Designing a minibinder for phosphoribosylpyrophosphate synthetase from Bacteroidota

Target sequence: MEYPETTLSETLNLLRKEGYLYDFNLRENLLHCSHNGEAFGPEDLVIDRVFRFEGDSNPDDAAVLYAISSPKVGLKGVLVDGFGISSNEDQHTWLAQVQKA

Starting binder: GPEEGLSEEEKKFIKKSIKIAKKALKDEEELIILKIILGEEAEKEAKKLVKSSKSLEEFAVKAYKKFKKMGYSIKNALAGALVVYLRNR

All structures and binding effects here came from model predictions, and experiments might show something different.

1. The first variant applied E29->Y and I32->M to the starting binder, which served as the parent, meaning the best design so far. E29 had rested against target T7 and hydrogen-bonded to target S9, including its backbone, while I32 had only grazed S9. The variant was a poorer predicted binder and could not be placed reliably. A bulky ring may have been a poor substitute for a carboxylate that accepted hydrogen bonds.

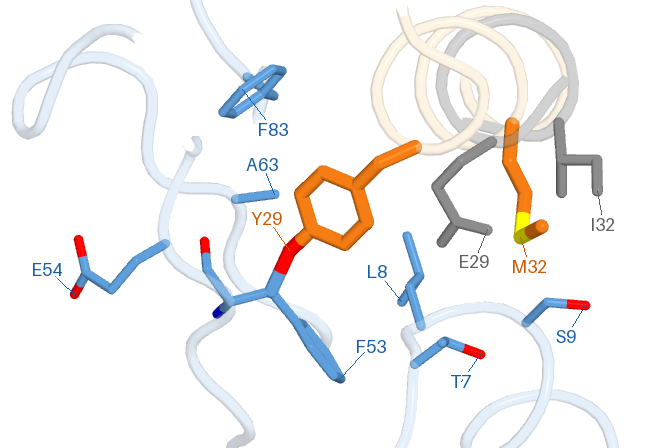
E29->Y and I32->M near target T7, L8 and S9, with old side chains in gray, new ones in orange and target residues in blue. Dashes in these pictures mark polar contacts in a single prediction; the discussion ignores those that don't recur across predictions.

2. E29->K was paired with K75->E, at a position whose backbone had hydrogen-bonded to target S86. These charge reversals were expected to reduce affinity, and the binding arrangement was uncertain. Lysine cannot accept hydrogen bonds as E29 could, so position 29 was a plausible cause, though K75->E may have contributed.

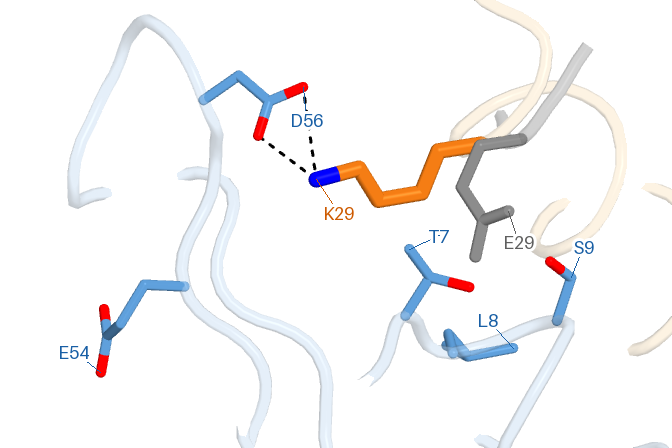
E29->K with target T7, L8 and S9.

3. E41->R and S73->P replaced a salt bridge partner of target R27 and a hydrogen-bond partner of target N88. By the score, the variant was inferior. No dependable pose emerged, but arginine would be expected to repel R27, and proline would remove a hydroxyl while restricting the binder's loop.

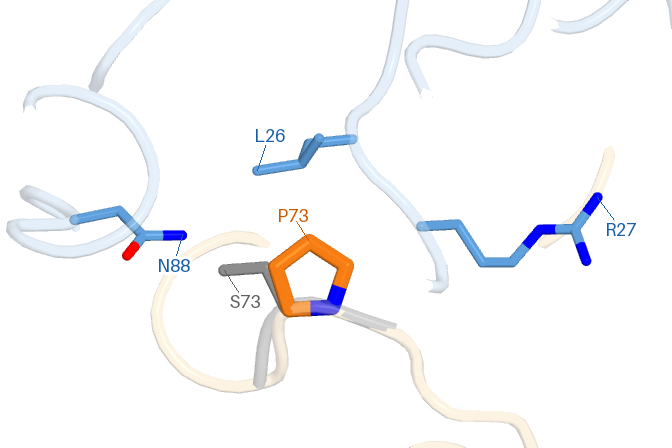
S73->P superimposed on the parent's pose, with target L26, R27 and N88.

4. I36->E altered a hydrophobic contact with target V80, and N76->E altered a residue that lay against target N88 and hydrogen-bonded to target Q91. The pair was expected to hurt greatly. The model found no convincing placement. Burying a carboxylate against valine would be costly, because it would shed water without gaining a polar partner.

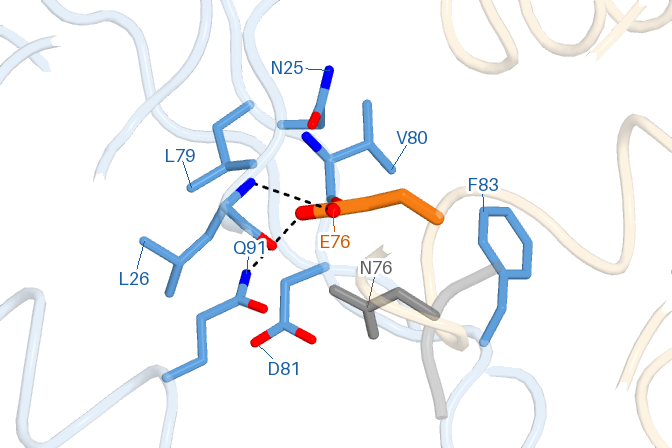
N76->E with target V80, D81 and Q91.

5. N76->E appeared again, now with V50->I, which had no consistent target contact. Predicted binding was about unchanged, and the parent stayed. E76 touched target I85 but sat near the like charge of target D81, while the binder's F13 and K75 lost their contacts. Since E76 was tolerated here, I36->E was the likelier source of the large loss in variant 4.

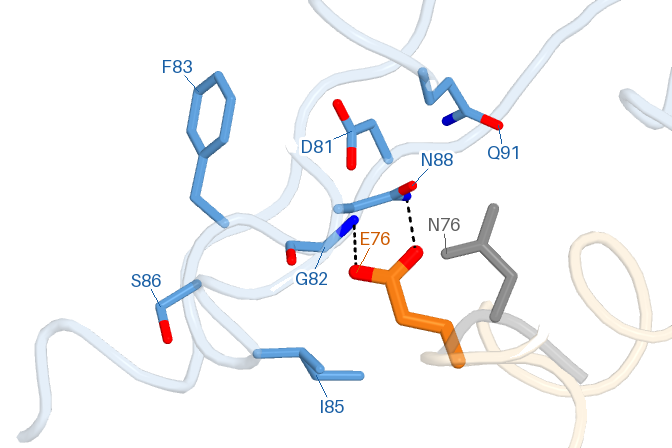
N76->E with target D81, I85, N88 and Q91.

6. I33->Q replaced a side chain nestled against target L8 and F83, and E41->I replaced the acid paired with target R27. This was a much poorer predicted binder, with no trustworthy pose. Both changes probably mismatched their surroundings, putting a polar group on a greasy patch and a greasy group beside a charge.

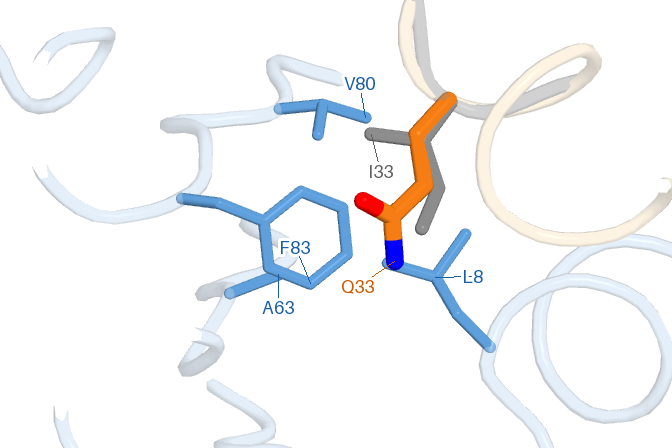
I33->Q superimposed on the parent's pose, with target L8, V80 and F83.

7. F13->Q, at a contact with target I85, came with E29->L, at the hydrogen bonds to target S9. Affinity was expected to fall, and the docking was unresolved. Leucine's side chain cannot hydrogen-bond, which fitted the other results at position 29, but losing the F13 ring could also have mattered.

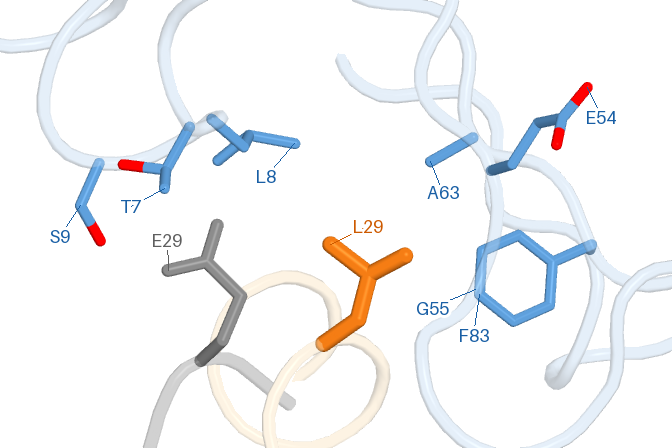
E29->L with target T7, L8 and S9.

8. I20->L reshaped another contact with target I85, while E41->K reversed the charge facing target R27. The result was inferior by the score and lacked a reliable pose. As I20->L was conservative, replacing a salt bridge with repulsion seemed the likelier explanation.

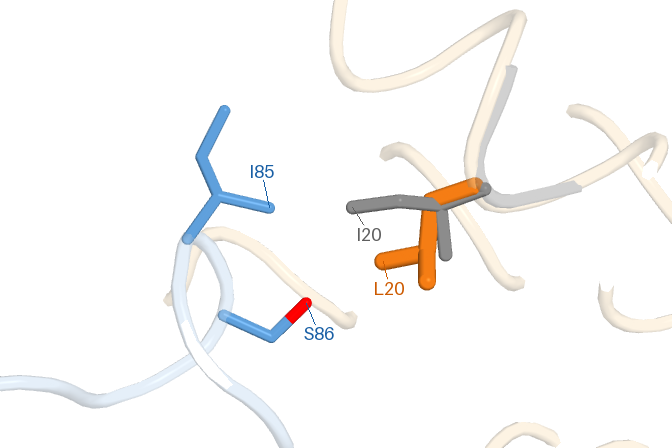
I20->L superimposed on the parent's pose, with target I85 and S86.

9. E30->K changed an acid lying against target F83, and N76->Q lengthened the amide beside target N88 and Q91. Together they were expected to enhance affinity, and this variant became the parent. K30 formed a salt bridge with target D61, while Q76 kept the hydrogen bond to Q91 and added one to N88. Better charge pairing and longer reach could each have helped.

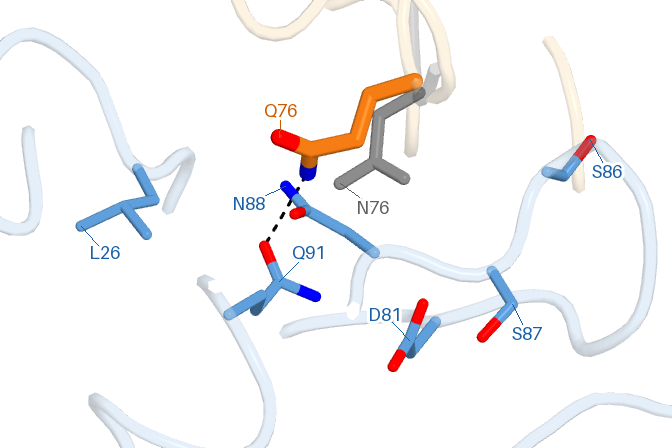
N76->Q with target S86, N88 and Q91.

10. E29->D shortened the acid at target T7 and S9, and M70->V replaced a residue that brushed target R27 and E28. The score was about level, so neither change was kept. D29 hydrogen-bonded to the backbone of target L8 and S9, suggesting that a shorter carboxylate could do the job. V70 had no lasting contact. The binder's I32 and I33 gained contacts, but its E41 salt bridge and S73 hydrogen bond disappeared.

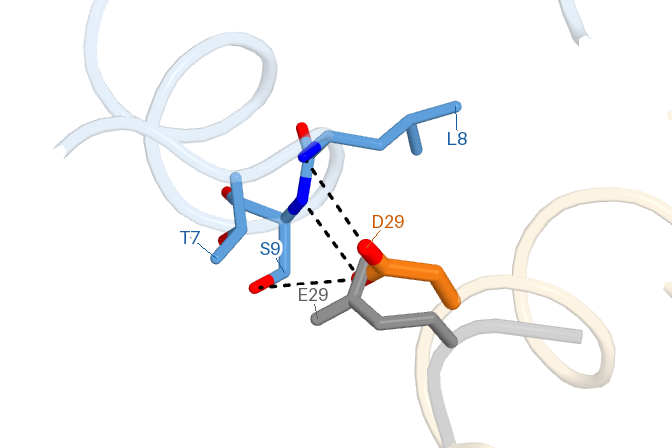
E29->D with target T7, L8 and S9.

11. Next came I33->M and S73->Q. In the parent, I33 touched target L8, and S73 hydrogen-bonded to target N88. The variant was a better predicted binder and took over as parent. M33 reached target V80 and I85, and Q73 settled against target L26. The binder's L34 also met I85, and its M70 backbone bonded to target R27. Flexible methionine may have fitted the hydrophobic surface better, although the two changes were not separated.

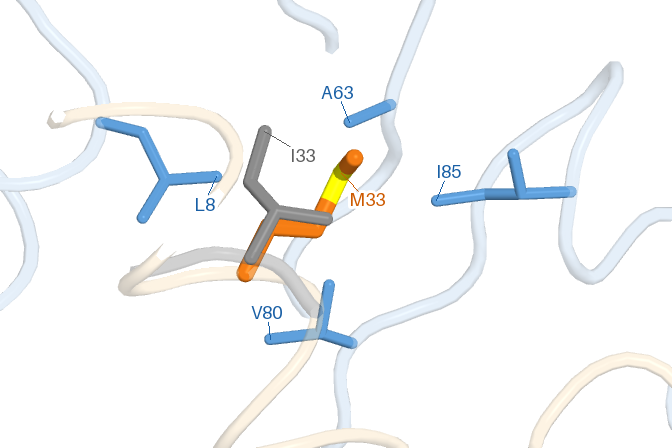
I33->M with target L8, A63, V80 and I85.

12. M70->E altered the residue whose backbone bonded to target R27, and Q76->S shortened one that now leaned on target S86. The pair was expected neither to help nor to hurt, and was set aside. E70 preserved the backbone bond, which needs no particular side chain. S76 hydrogen-bonded to the backbone of S86, perhaps making up for its lost reach.

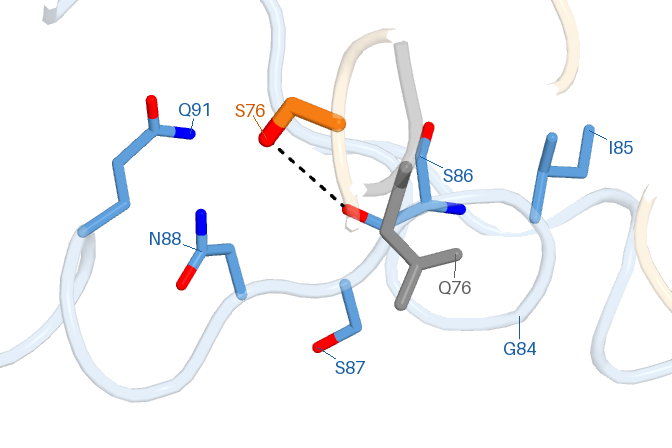
Q76->S with target I85, S86 and N88.

13. K30->I and E41->R replaced the residues in salt bridges with target D61 and R27, respectively. They were expected to reduce affinity. I30 lay against target F83, and R41 stood close to the positive charge of R27. The binder's K16 gained a salt bridge with target D60, but this apparently could not offset the lost charge pairs and new repulsion.

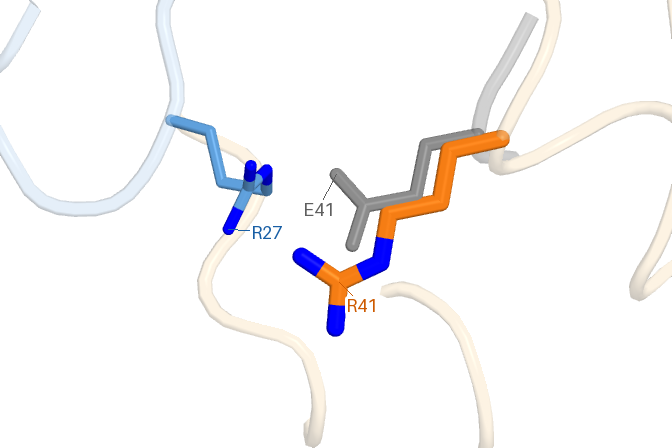
E41->R with target R27.

14. I37->V trimmed a residue touching target V80 and S86. G71->N added a side chain where the binder's loop made a backbone-to-backbone hydrogen bond with target E28. By the score, this variant was far inferior. V37 kept V80 and bonded through its backbone to target N25, but N71 only skimmed target R27 and E28, and the binder's M70 lost its bond to R27. The loop may have needed glycine's conformational freedom, though the smaller V37 could have shared the blame.

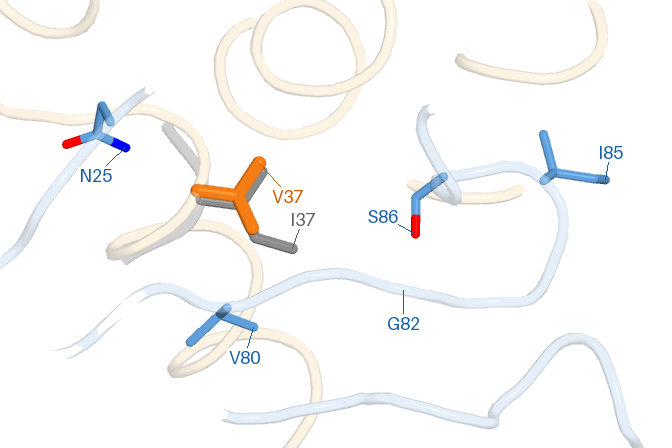
I37->V with target N25, V80 and S86.

15. M70->E, at the backbone bond to target R27, returned alongside I74->V, which had no regular target contact. The combination was expected to help and became the parent. E70 kept the bond, and V74 stayed off the target. Elsewhere the binder's K16 formed a salt bridge with target D60, while its L34 left target I85. The changed residues' own contacts did not explain the gain, and M70->E had brought no net benefit in variant 12.

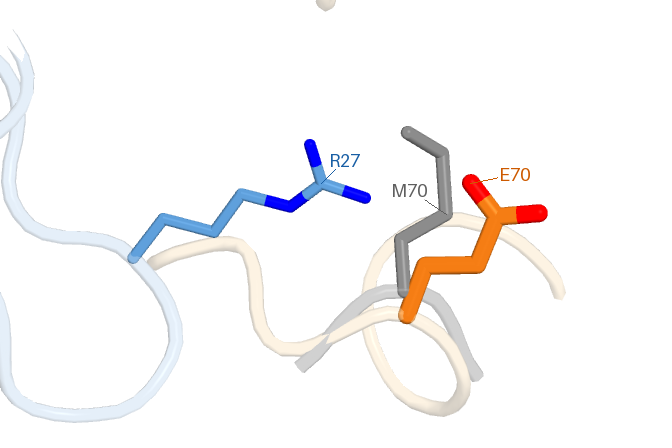
M70->E with target R27.

16. M33->N and Q73->S shortened the side chains resting on target V80 and L26, respectively. Affinity was expected to drop sharply, and no credible pose was found. Serine had served at position 73 in earlier parents, so suspicion fell mainly on N33. As in variant 6, an amide probably suited this hydrophobic patch badly.

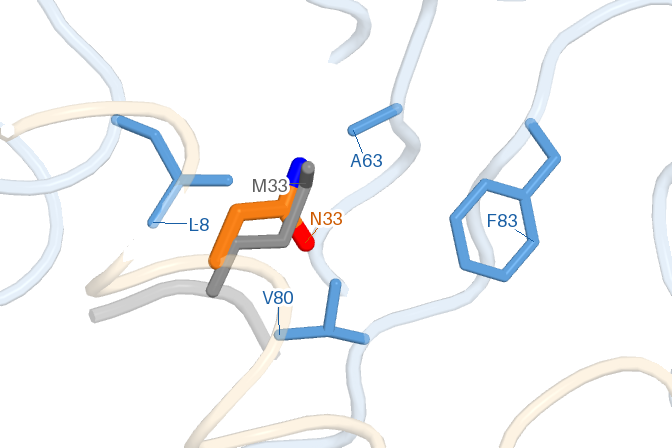
M33->N with target L8, A63, V80 and F83.

17. L38->K changed a residue with only a glancing contact to target N25, and Q73->V changed the one against target L26. A poorer predicted binder resulted. Both contacts persisted, but the binder's K16 lost its salt bridge, and its Q76 lost contact with target G82 and N88. The cost may therefore have come indirectly, through a shift in how the binder sat.

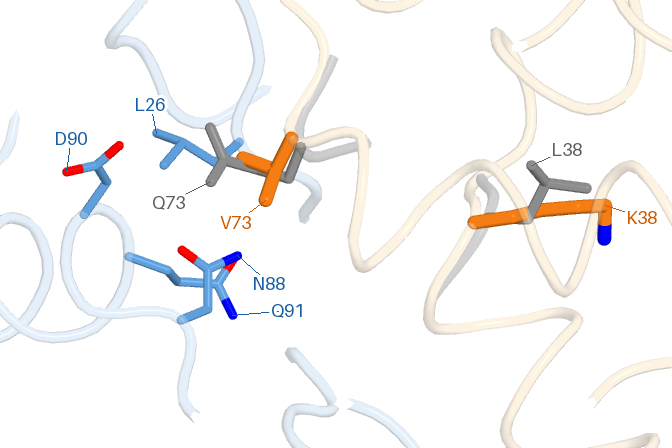
Q73->V and L38->K with target L26, N88, D90 and Q91.

18. M33->Y and Q76->H introduced rings. M33 had touched target V80, while Q76 had hydrogen-bonded to target D81 and the backbone of target G82 and lain against target N88. The changes were expected to hurt badly. Yet Y33 contacted target A63, V80, G82 and F83, with hydrogen bonds to the backbone of the last two. H76 retained D81 and N88 but lost G82. These contacts did not account for so large a loss, although rigid rings may have strained the fit.

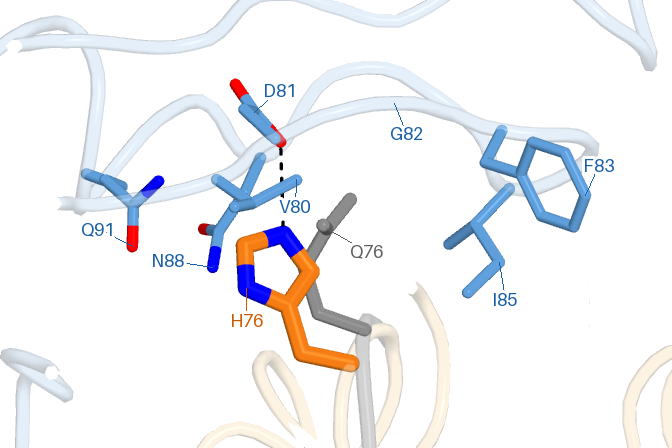
Q76->H with target D81, G82 and N88.

19. I20->F enlarged the residue against target I85, and Q76->T shortened the amide that bonded to target D81 and G82. The variant was inferior by the score. F20 kept I85 and reached target D60, while T76 touched target S86 and N88 without hydrogen bonding. The missing bonds, or a ring beside a carboxylate, might have explained the decline.

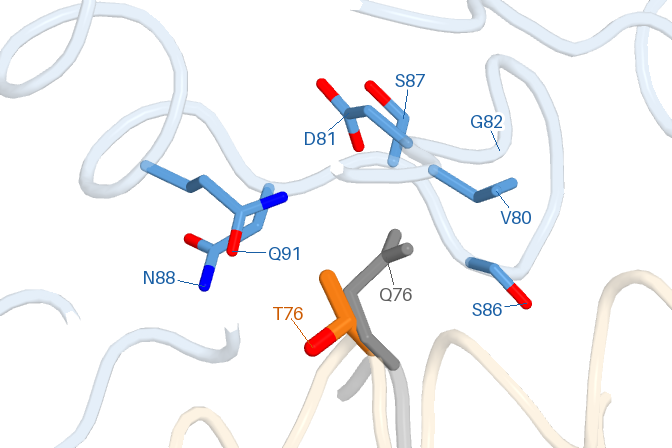
Q76->T with target D81, G82, S86 and N88.

The best design overall was variant 15, which carried E30->K, I33->M, M70->E, S73->Q, I74->V and N76->Q. It was a far better predicted binder than the start, and its interface was modelled with confidence.

Final binder: GPEEGLSEEEKKFIKKSIKIAKKALKDEEKLIMLKIILGEEAEKEAKKLVKSSKSLEEFAVKAYKKFKKEGYQVKQALAGALVVYLRNR

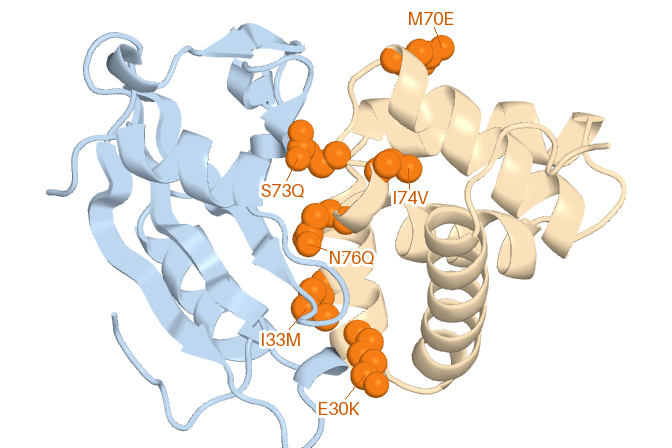
The final complex, with the target in pale blue, the binder in pale orange and side chains that differ from the start as orange spheres.

Because changes always came in pairs, preferences at single positions remained inferences. The predictions favored a hydrophobic center, with binder M33, I36 and I37 covering target V80 and binder I20 against target I85. Flexible, nonpolar methionine suited position 33. Variants with an amide or tyrosine there, or an acid at 36, fared much worse.

Around that center, the predictions favored complementary charges: binder K30 at target D61, binder K16 at target D60, and binder E41 at target R27. Every variant that replaced E41 was a poorer predicted binder. Position 29 favored a carboxylate, either glutamate or aspartate, to accept hydrogen bonds around target S9, over aromatic, aliphatic or basic residues.

Finally, the predictions favored keeping the binder's backbone bonds from E70 and G71 to target R27 and E28, which argued for leaving the glycine in place. Binder Q73 supplied a long side chain against target L26. At binder position 76, glutamine reached target D81, G82 and N88, and serine appeared tolerable, whereas histidine and threonine occurred only in poorer predicted binders.